A helical minibinder against a DNA methyltransferase

A tyrosine set in a glycine-rich loop is the most distinctive residue of this site, which also takes in neighboring helices. The target is methylated-DNA--protein-cysteine methyltransferase, a DNA repair protein, here from Alphaproteobacteria. The binder has 68 residues and forms two helices joined by a loop. All structures and effects on binding described here come from computer prediction, not from laboratory measurement.

Target sequence: MGDGARAWLDSPVGPLSLTERDGAIVSLDWDRSGSNVAEGVLGDAVSQLKAYFAGDRQAFDLPLKPQGSEFQQKFYAALCAIPYGETRTYGDLADALGVSAQAIGQACGANPIAILIPCHRVLAANGLGGYSGAGGVEAKVALLKLEGAASLLI

Starting binder: LTRRERLEQELREALAIEKAHFKEFRAHIHKNFGSPDPEASRTYDEMGEINAEINARIVYLLIELENE

The predicted pose of the binder on its target:
């Protein structure tokens, strides 16, 4: 699939790489794939992520083009609408979108652009929930703590 | 080992378990996304319960280490 440019950065949650295609970010992965020097949309994304991790930025202004069904697109839009420092439950999103909580969990697991599409802001009613993504629950905890949203339910 | 060193070793072990389970869980999600098959739905629920237990263990260890 290899027409996209890719860049990586180190972060408090481990190495992250970004893939750009046709002027938009299409994926975020937990690895060091691509270049450690980035320009254009990738350079903007790296810069904004660094500012986010530094606590200097709370919202991203980037072109995102995640692949997915019509439902997945509505889901990603709903995630992006959750403000920095806030969380929702799987049930909250299920009610809002008219689907099951299982469908919400599956869509979280399929999110191609973690962090920028903030699936870490979705929790189970009694805890952090089952989705951790490739970054794992350690990353989810760190992101929630950064945002001031960590009421860690044990 | 000190208590901190023991907790760090337990965390490394739990993270390895999480990584292995997540690989299988993600593969199931990708293979069966949107499937009406009730067996796929049951398997998702079973893998989700295991994932929740692994997550709870890791959260416990992270909290304990923060208090050391």
């Amino acid at each position: 699939m290899g027409d996209g440019a890719r860049a990586w950065l180190d972060s408090p949650v481990g190495p992250l790489s970004l893939t750009e295609r046709d002027g938009a970010i299409v994926s975020l992965d937990w690895d060091r794939s691509g270049s450690n020097v980035a320009e254009g949309v990738l350079g903007d994304a790296v810069s904004q992520l660094k500012a986010y991790f530094a606590g200097d930025r709370q919202a991203f202004d980037l072109p995102l083009k995640p692949q997915g069904s019509e439902f997945q697109q509505k889901f990603y839009a709903a995630l992006c609408a959750i403000p920095y420092g806030e969380t929702r439950t799987y049930g909250d999103l299920a009610d809002a979108l008219g689907v099951s909580a299982q469908a919400i969990g599956q869509a979280c697991g399929a999110n191609p652009i973690a962090i920028l599409i903030p699936c870490h802001r979705v929790l189970a009613a009694n805890g952090l929930g089952g989705y951790s993504g490739a970054g794992g629950v350690e990353a989810k905890v760190a992101l929630l703590k950064l945002e001031g949203a960590a009421s860690l339910l044990i | 080992l000190t208590r901190r060193e023991r907790l760090e070793q337990e965390l490394r072990e739990a993270l390895a378990i999480e990584k292995a389970h997540f690989k299988e869980f993600r593969a199931h999600i990708h293979k069966n996304f949107g499937s009406p098959d009730p067996e796929a739905s049951r398997t998702y629920d079973e893998m989700g319960e295991i994932n929740a237990e692994i997550n709870a263990r890791i959260v416990y260890l992270l909290i304990e280490l923060e208090n050391e």

Each candidate carries one substitution in the binder and is compared with the template, meaning the best design so far. The starting binder is the first template.

Is I29->M a neutral change as far as binding goes?

Prediction: No, it is very detrimental. I29, in the binder's first helix, rests against target Q106 and G109. With methionine, the complex cannot be modelled reliably, so there are no new contacts to describe. A compact, branched side chain may suit this helix surface better than a long, flexible one.

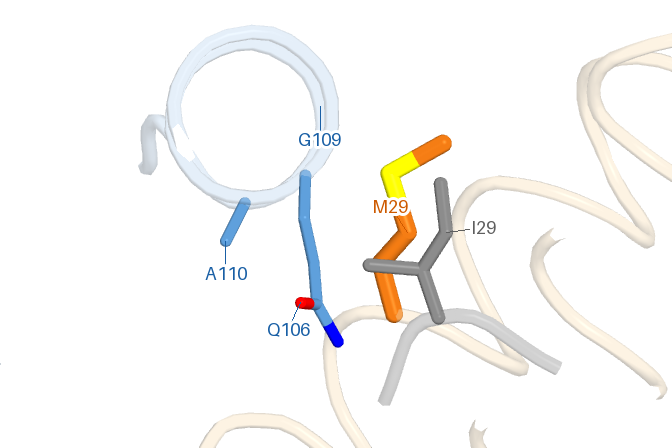
I29->M near target Q106, G109 and A110, with the old side chain gray, the new one orange and target residues blue. Only one of the repeated predictions is pictured each time, with dashes for its possible hydrogen bonds; some don't hold up in repeat predictions, and the text doesn't count them.

Is my colleague right that E18->L binds the target more poorly than the template?

Prediction: Yes, far more poorly. E18, in the first helix, lies against target G136 and hydrogen-bonds to the backbone of V137. The leucine candidate finds no dependable binding position. Leucine's side chain cannot hydrogen-bond, so it may leave that backbone without a partner.

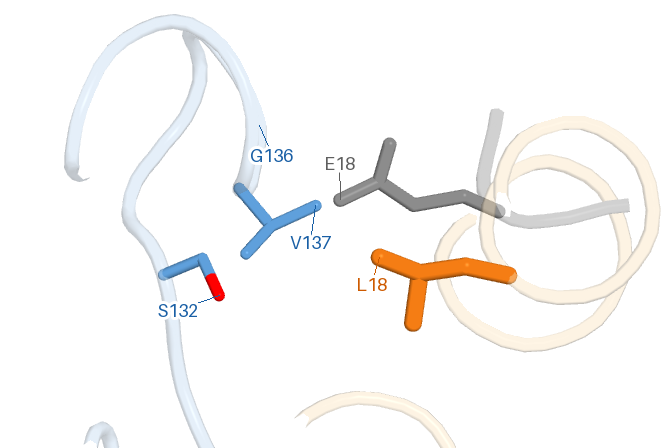
E18->L near target S132, G136 and V137.

I'm deciding whether to order R26->Q. Does it bind better or worse than the template?

Prediction: Neither, it is about the same. R26, in the first helix, only grazes target A134. Glutamine hydrogen-bonds to the backbone of target G109, and binder F25 gains contact with target Y131, but these bring no net benefit. The template keeps arginine.

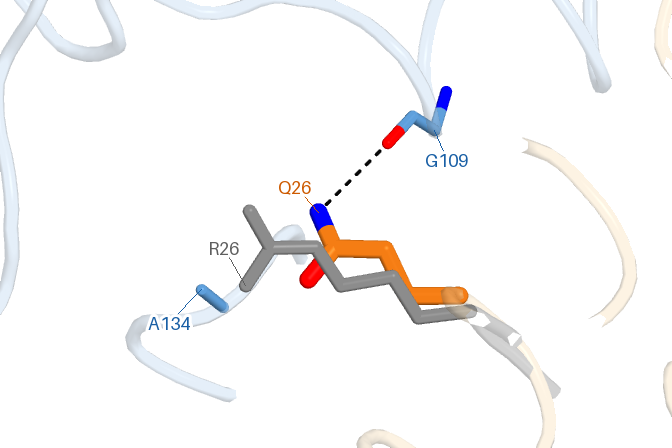
R26->Q near target G109 and A134.

Which binds the target more tightly, G48->W or the template?

Prediction: G48->W, by a wide margin. G48, in the second helix, has no lasting contact with the target. Tryptophan reaches target Y90, G129, G130 and Y131, while binder A52 meets G129 and E18 gains a hydrogen bond to target S132. Binder Y44 and N51 lose hydrogen bonds to the target backbone. Glycines leave the target's backbone exposed, and a broad, flat ring probably covers it well. This candidate becomes the template.

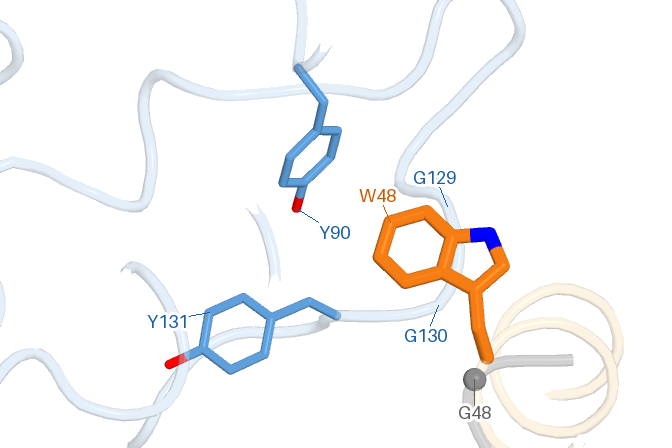
G48->W near target Y90, G129, G130 and Y131.

Does W48->T leave binding unchanged?

Prediction: No, it weakens binding greatly. Threonine still touches target Y131 but gives up Y90, G129 and G130, and binder A52 also leaves G129. Binder N51 regains its bond to the backbone of target G130, yet that apparently cannot make up for the surface a small side chain leaves bare.

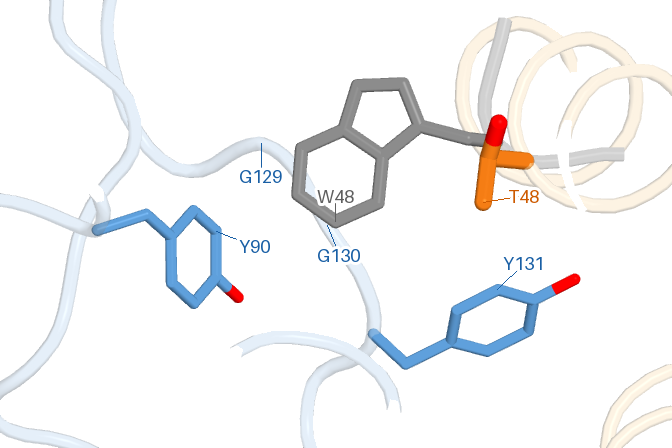
W48->T near target Y90, G129, G130 and Y131.

My colleague thinks I29->L binds less well than the template. Do you agree?

Prediction: Yes, it binds less well. Leucine keeps isoleucine's contacts with target Q106 and G109 and adds A110, so the contacts do not explain the drop. Since methionine also fares badly, the position may depend on isoleucine's particular shape, which branches close to the backbone.

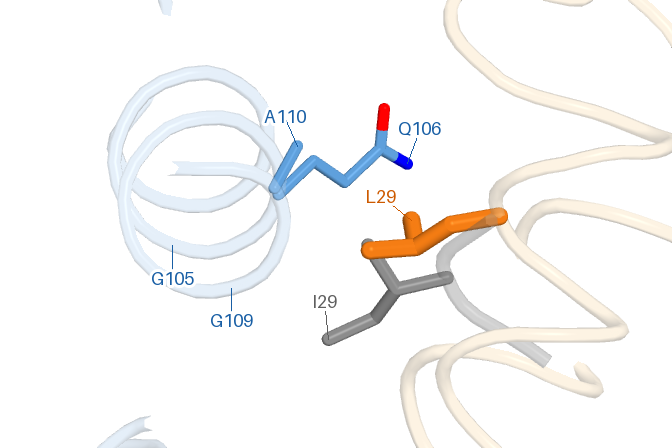
I29->L near target G105, Q106, G109 and A110.

Before I order E18->W, should I expect better or worse binding than the template's?

Prediction: Worse. Tryptophan keeps a hydrogen bond to target S132 and lies against G136, but loses glutamate's packing and backbone hydrogen bond at V137. Binder L15 also parts from target E138. As with leucine, a largely hydrophobic side chain seems a poor match for the start of this target helix.

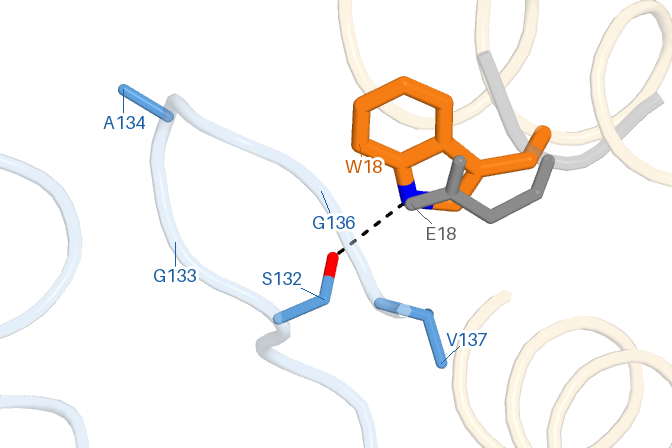
E18->W near target S132, G136 and V137.

Compare R26->S with the template: which binds more tightly?

Prediction: The template, by far. In the current template, R26 hydrogen-bonds to the backbone of target G109 and leans on A134. Serine keeps no stable contact. Glutamine reached G109 and was tolerated in the earlier template, which suggests that this position needs a polar side chain long enough to span the gap.

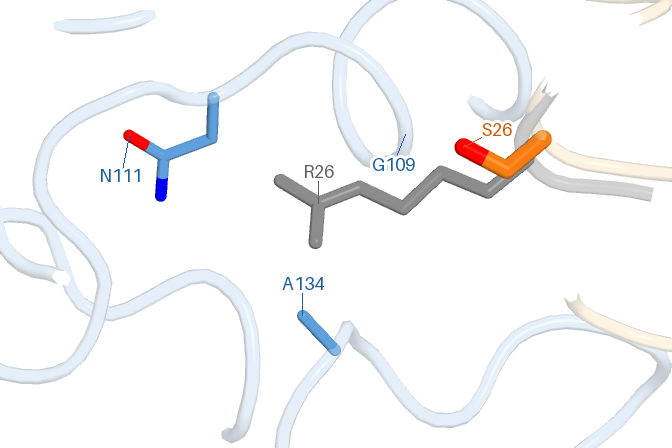
R26->S near target G109, N111 and A134.

Is W48->Y neutral for binding?

Prediction: No, it is detrimental. Tyrosine still covers target Y90, G129 and G130 and adds a hydrogen bond to the G130 backbone, but loses Y131. Binder E18 also loses its bond to target V137. The drop is smaller than with threonine, consistent with this patch rewarding a large aromatic face.

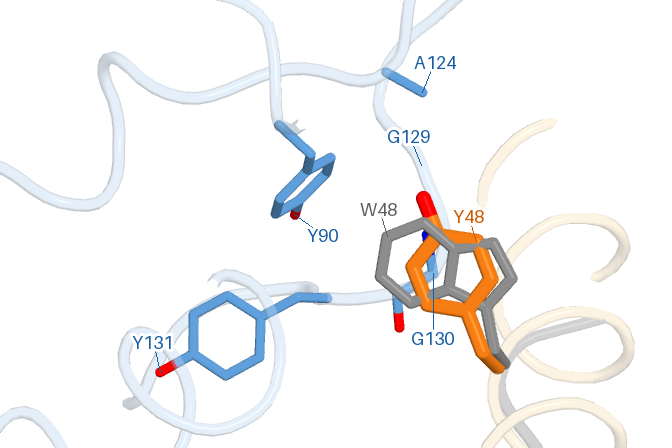
W48->Y near target Y90, G129, G130 and Y131.

Is it true, as my colleague thinks, that L15->S binds more poorly than the template?

Prediction: No, binding is comparable. L15, in the first helix, rests on target E138, which serine scarcely reaches. Small gains and losses occur along the second helix. Leucine against a charged side chain probably contributes little, though the template retains it.

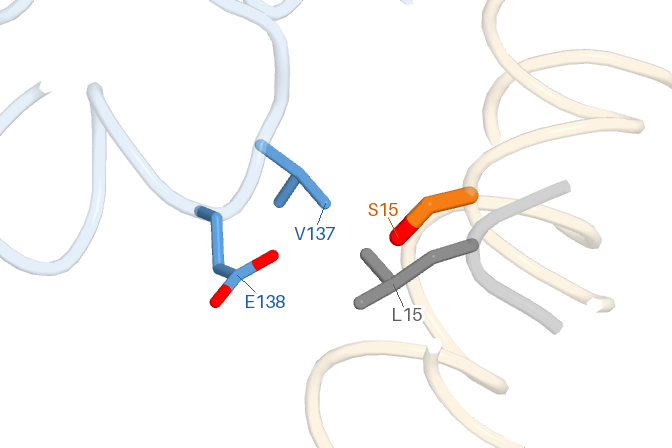
L15->S near target V137 and E138.

If I order Y44->W, will it bind better or worse than the template?

Prediction: Much worse. At this second-helix position, both rings lie against target Q102, G105 and Q106. Elsewhere, binder I29 loses target Q106 and E18 loses its bond to S132, while N51 and N55 gain hydrogen bonds. The bulkier ring may disturb the neighboring fit, but its own contacts do not account for so large a drop.

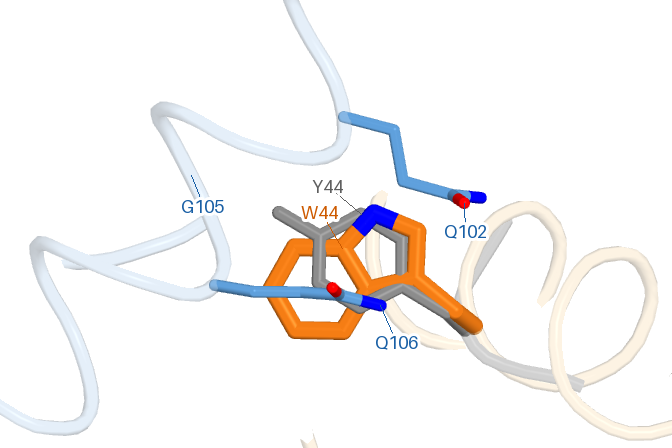
Y44->W near target Q102, G105 and Q106.

Between F33->I and the template, which is the tighter binder?

Prediction: F33->I. Phenylalanine, in the binder's connecting loop, touches target Q72, Q106, A107 and A110. Isoleucine touches only the two glutamines. The smaller side chain may sit more comfortably, although the contacts alone do not explain the gain. This candidate becomes the template.

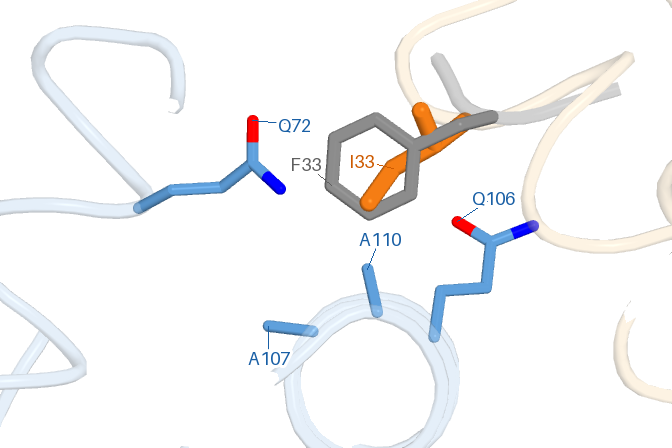
F33->I near target Q72, Q106, A107 and A110.

As far as binding goes, is F22->R a neutral substitution?

Prediction: No, it is beneficial. F22, in the first helix, lies against target Y131 and G133. Arginine instead hydrogen-bonds to the backbone of A134 and runs along G136. Binder F25 and R26 gain contacts with target S132, while E18 loses its hydrogen bonds to S132 and V137. The loop's exposed carbonyl groups plausibly suit a long hydrogen-bond donor. This candidate becomes the template.

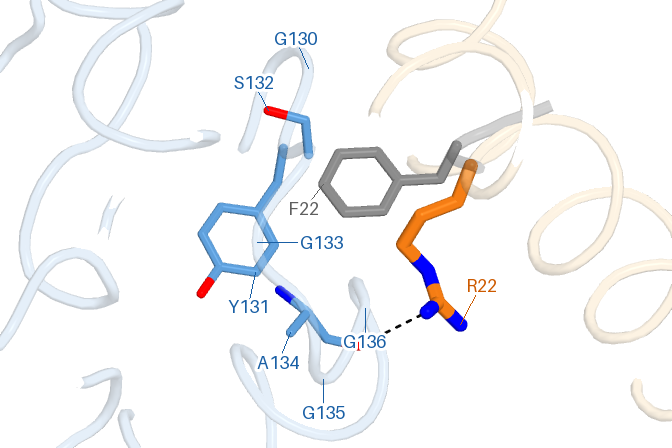
F22->R near target Y131, G133, A134 and G136.

A colleague expects L62->F to bind more weakly than the template. Is that so?

Prediction: No, the two are comparable. L62, late in the second helix, sits on target V141. Phenylalanine keeps that contact and adds E138. Either hydrophobic side chain seems to cover the valine adequately, and leucine stays.

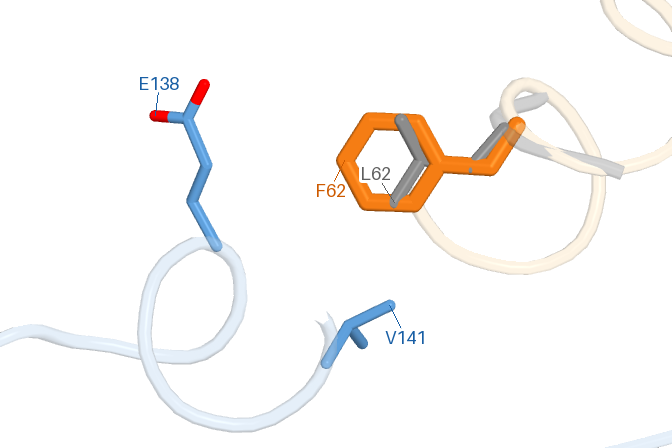
L62->F near target E138 and V141.

I'm considering ordering S41->I. Does binding improve or drop relative to the template?

Prediction: Neither, it holds about level. S41, early in the second helix, hydrogen-bonds to target Q102 through both backbone and side chain. Isoleucine keeps the backbone bond and replaces the other with packing, apparently an even trade. Serine stays.

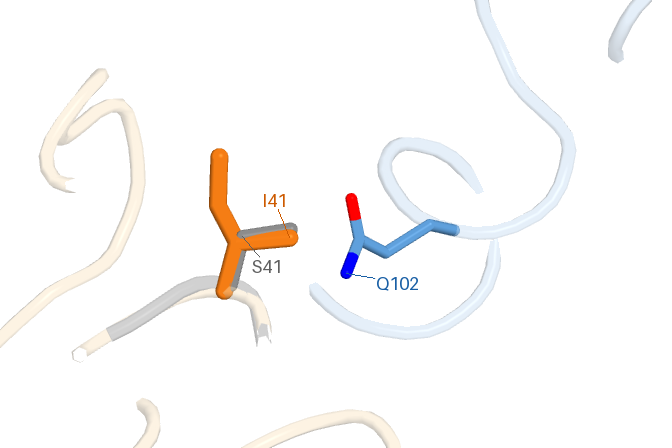
S41->I near target Q102.

Which holds the target more tightly, Y44->T or the template?

Prediction: The template, by a large margin. Y44 now covers target Q102, G105 and Q106 and hydrogen-bonds to the Q106 backbone. Threonine reaches only Q102, and binder S41 and D45 lose their hydrogen bonds to that residue. New contacts from binder N32 and W48 do not compensate. With tryptophan also much worse, tyrosine's size and hydroxyl appear well matched to this spot.

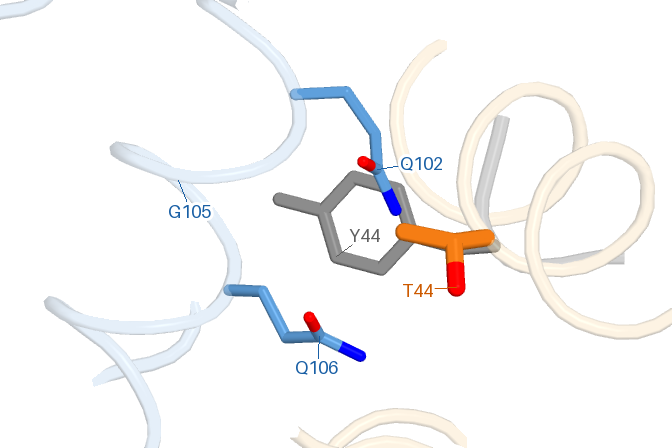
Y44->T near target Q102, G105 and Q106.

Is D45->H a neutral change for binding?

Prediction: Yes, roughly neutral. D45, in the second helix, hydrogen-bonds to target Q102, whereas histidine makes no persistent contact. Binder S41 and Y44 also lose a hydrogen bond apiece. These bonds may be exposed enough for water to replace them at little cost. Aspartate stays.

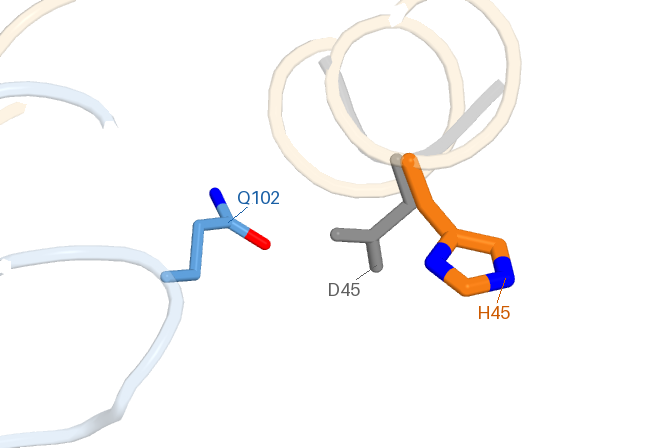
D45->H near target Q102.

Does H30->N bind more poorly than the template, as my colleague believes?

Prediction: No, binding is similar. H30, late in the first helix, rests against target A110, and the smaller asparagine only brushes it. This contact is probably minor, and histidine stays.

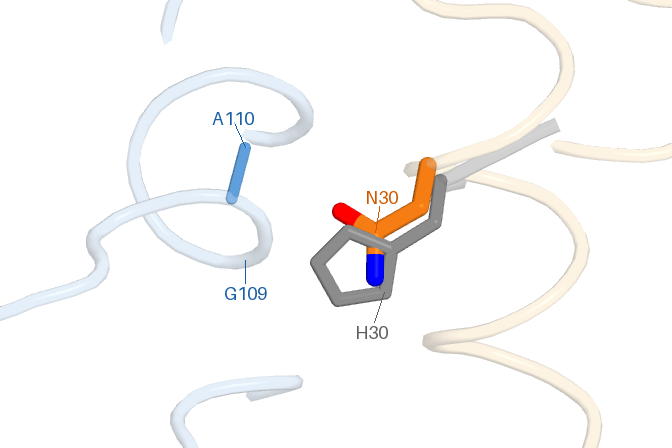
H30->N near target G109 and A110.

The best design overall carries G48->W, F33->I and F22->R. It is predicted to bind far better than the starting binder, and its interface is modelled with confidence.

Final binder: LTRRERLEQELREALAIEKAHRKEFRAHIHKNIGSPDPEASRTYDEMWEINAEINARIVYLLIELENE

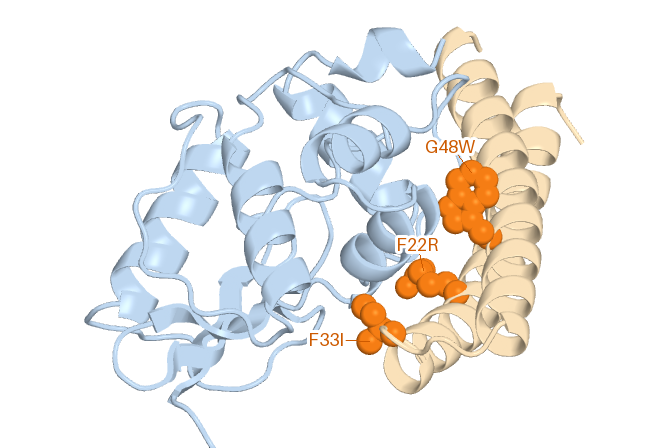
The final complex, with the target pale blue, the binder pale orange and the side chains that differ from the start shown as orange spheres.

What does this target want from a binder?

Along the target's glycine-rich loop, the predictions favor a broad aromatic ring at binder position 48, with tryptophan over target G129 and G130, and long polar side chains that reach the backbone. Binder R22 bonds to target A134, and R26 to G109 and S132. Glutamate is preferred at binder position 18, beside target V137, although its hydrogen bonds do not persist in the final design.

Against the target helix bearing Q102, Q106 and G109, the predictions favor fit over bulk: isoleucine at binder position 29, tyrosine at 44, and isoleucine over phenylalanine at 33. Binder positions 15, 30, 41, 45 and 62 each tolerate the one alternative tried. Binder N55 and I58 against target V137, and the salt bridge from binder E66 to target K145, remain untested.

The predictions argue against small side chains at binder positions 26, 44 and 48, hydrophobic replacements at 18, tryptophan at 44, and methionine or leucine at 29. An added contact is not enough on its own to improve predicted binding.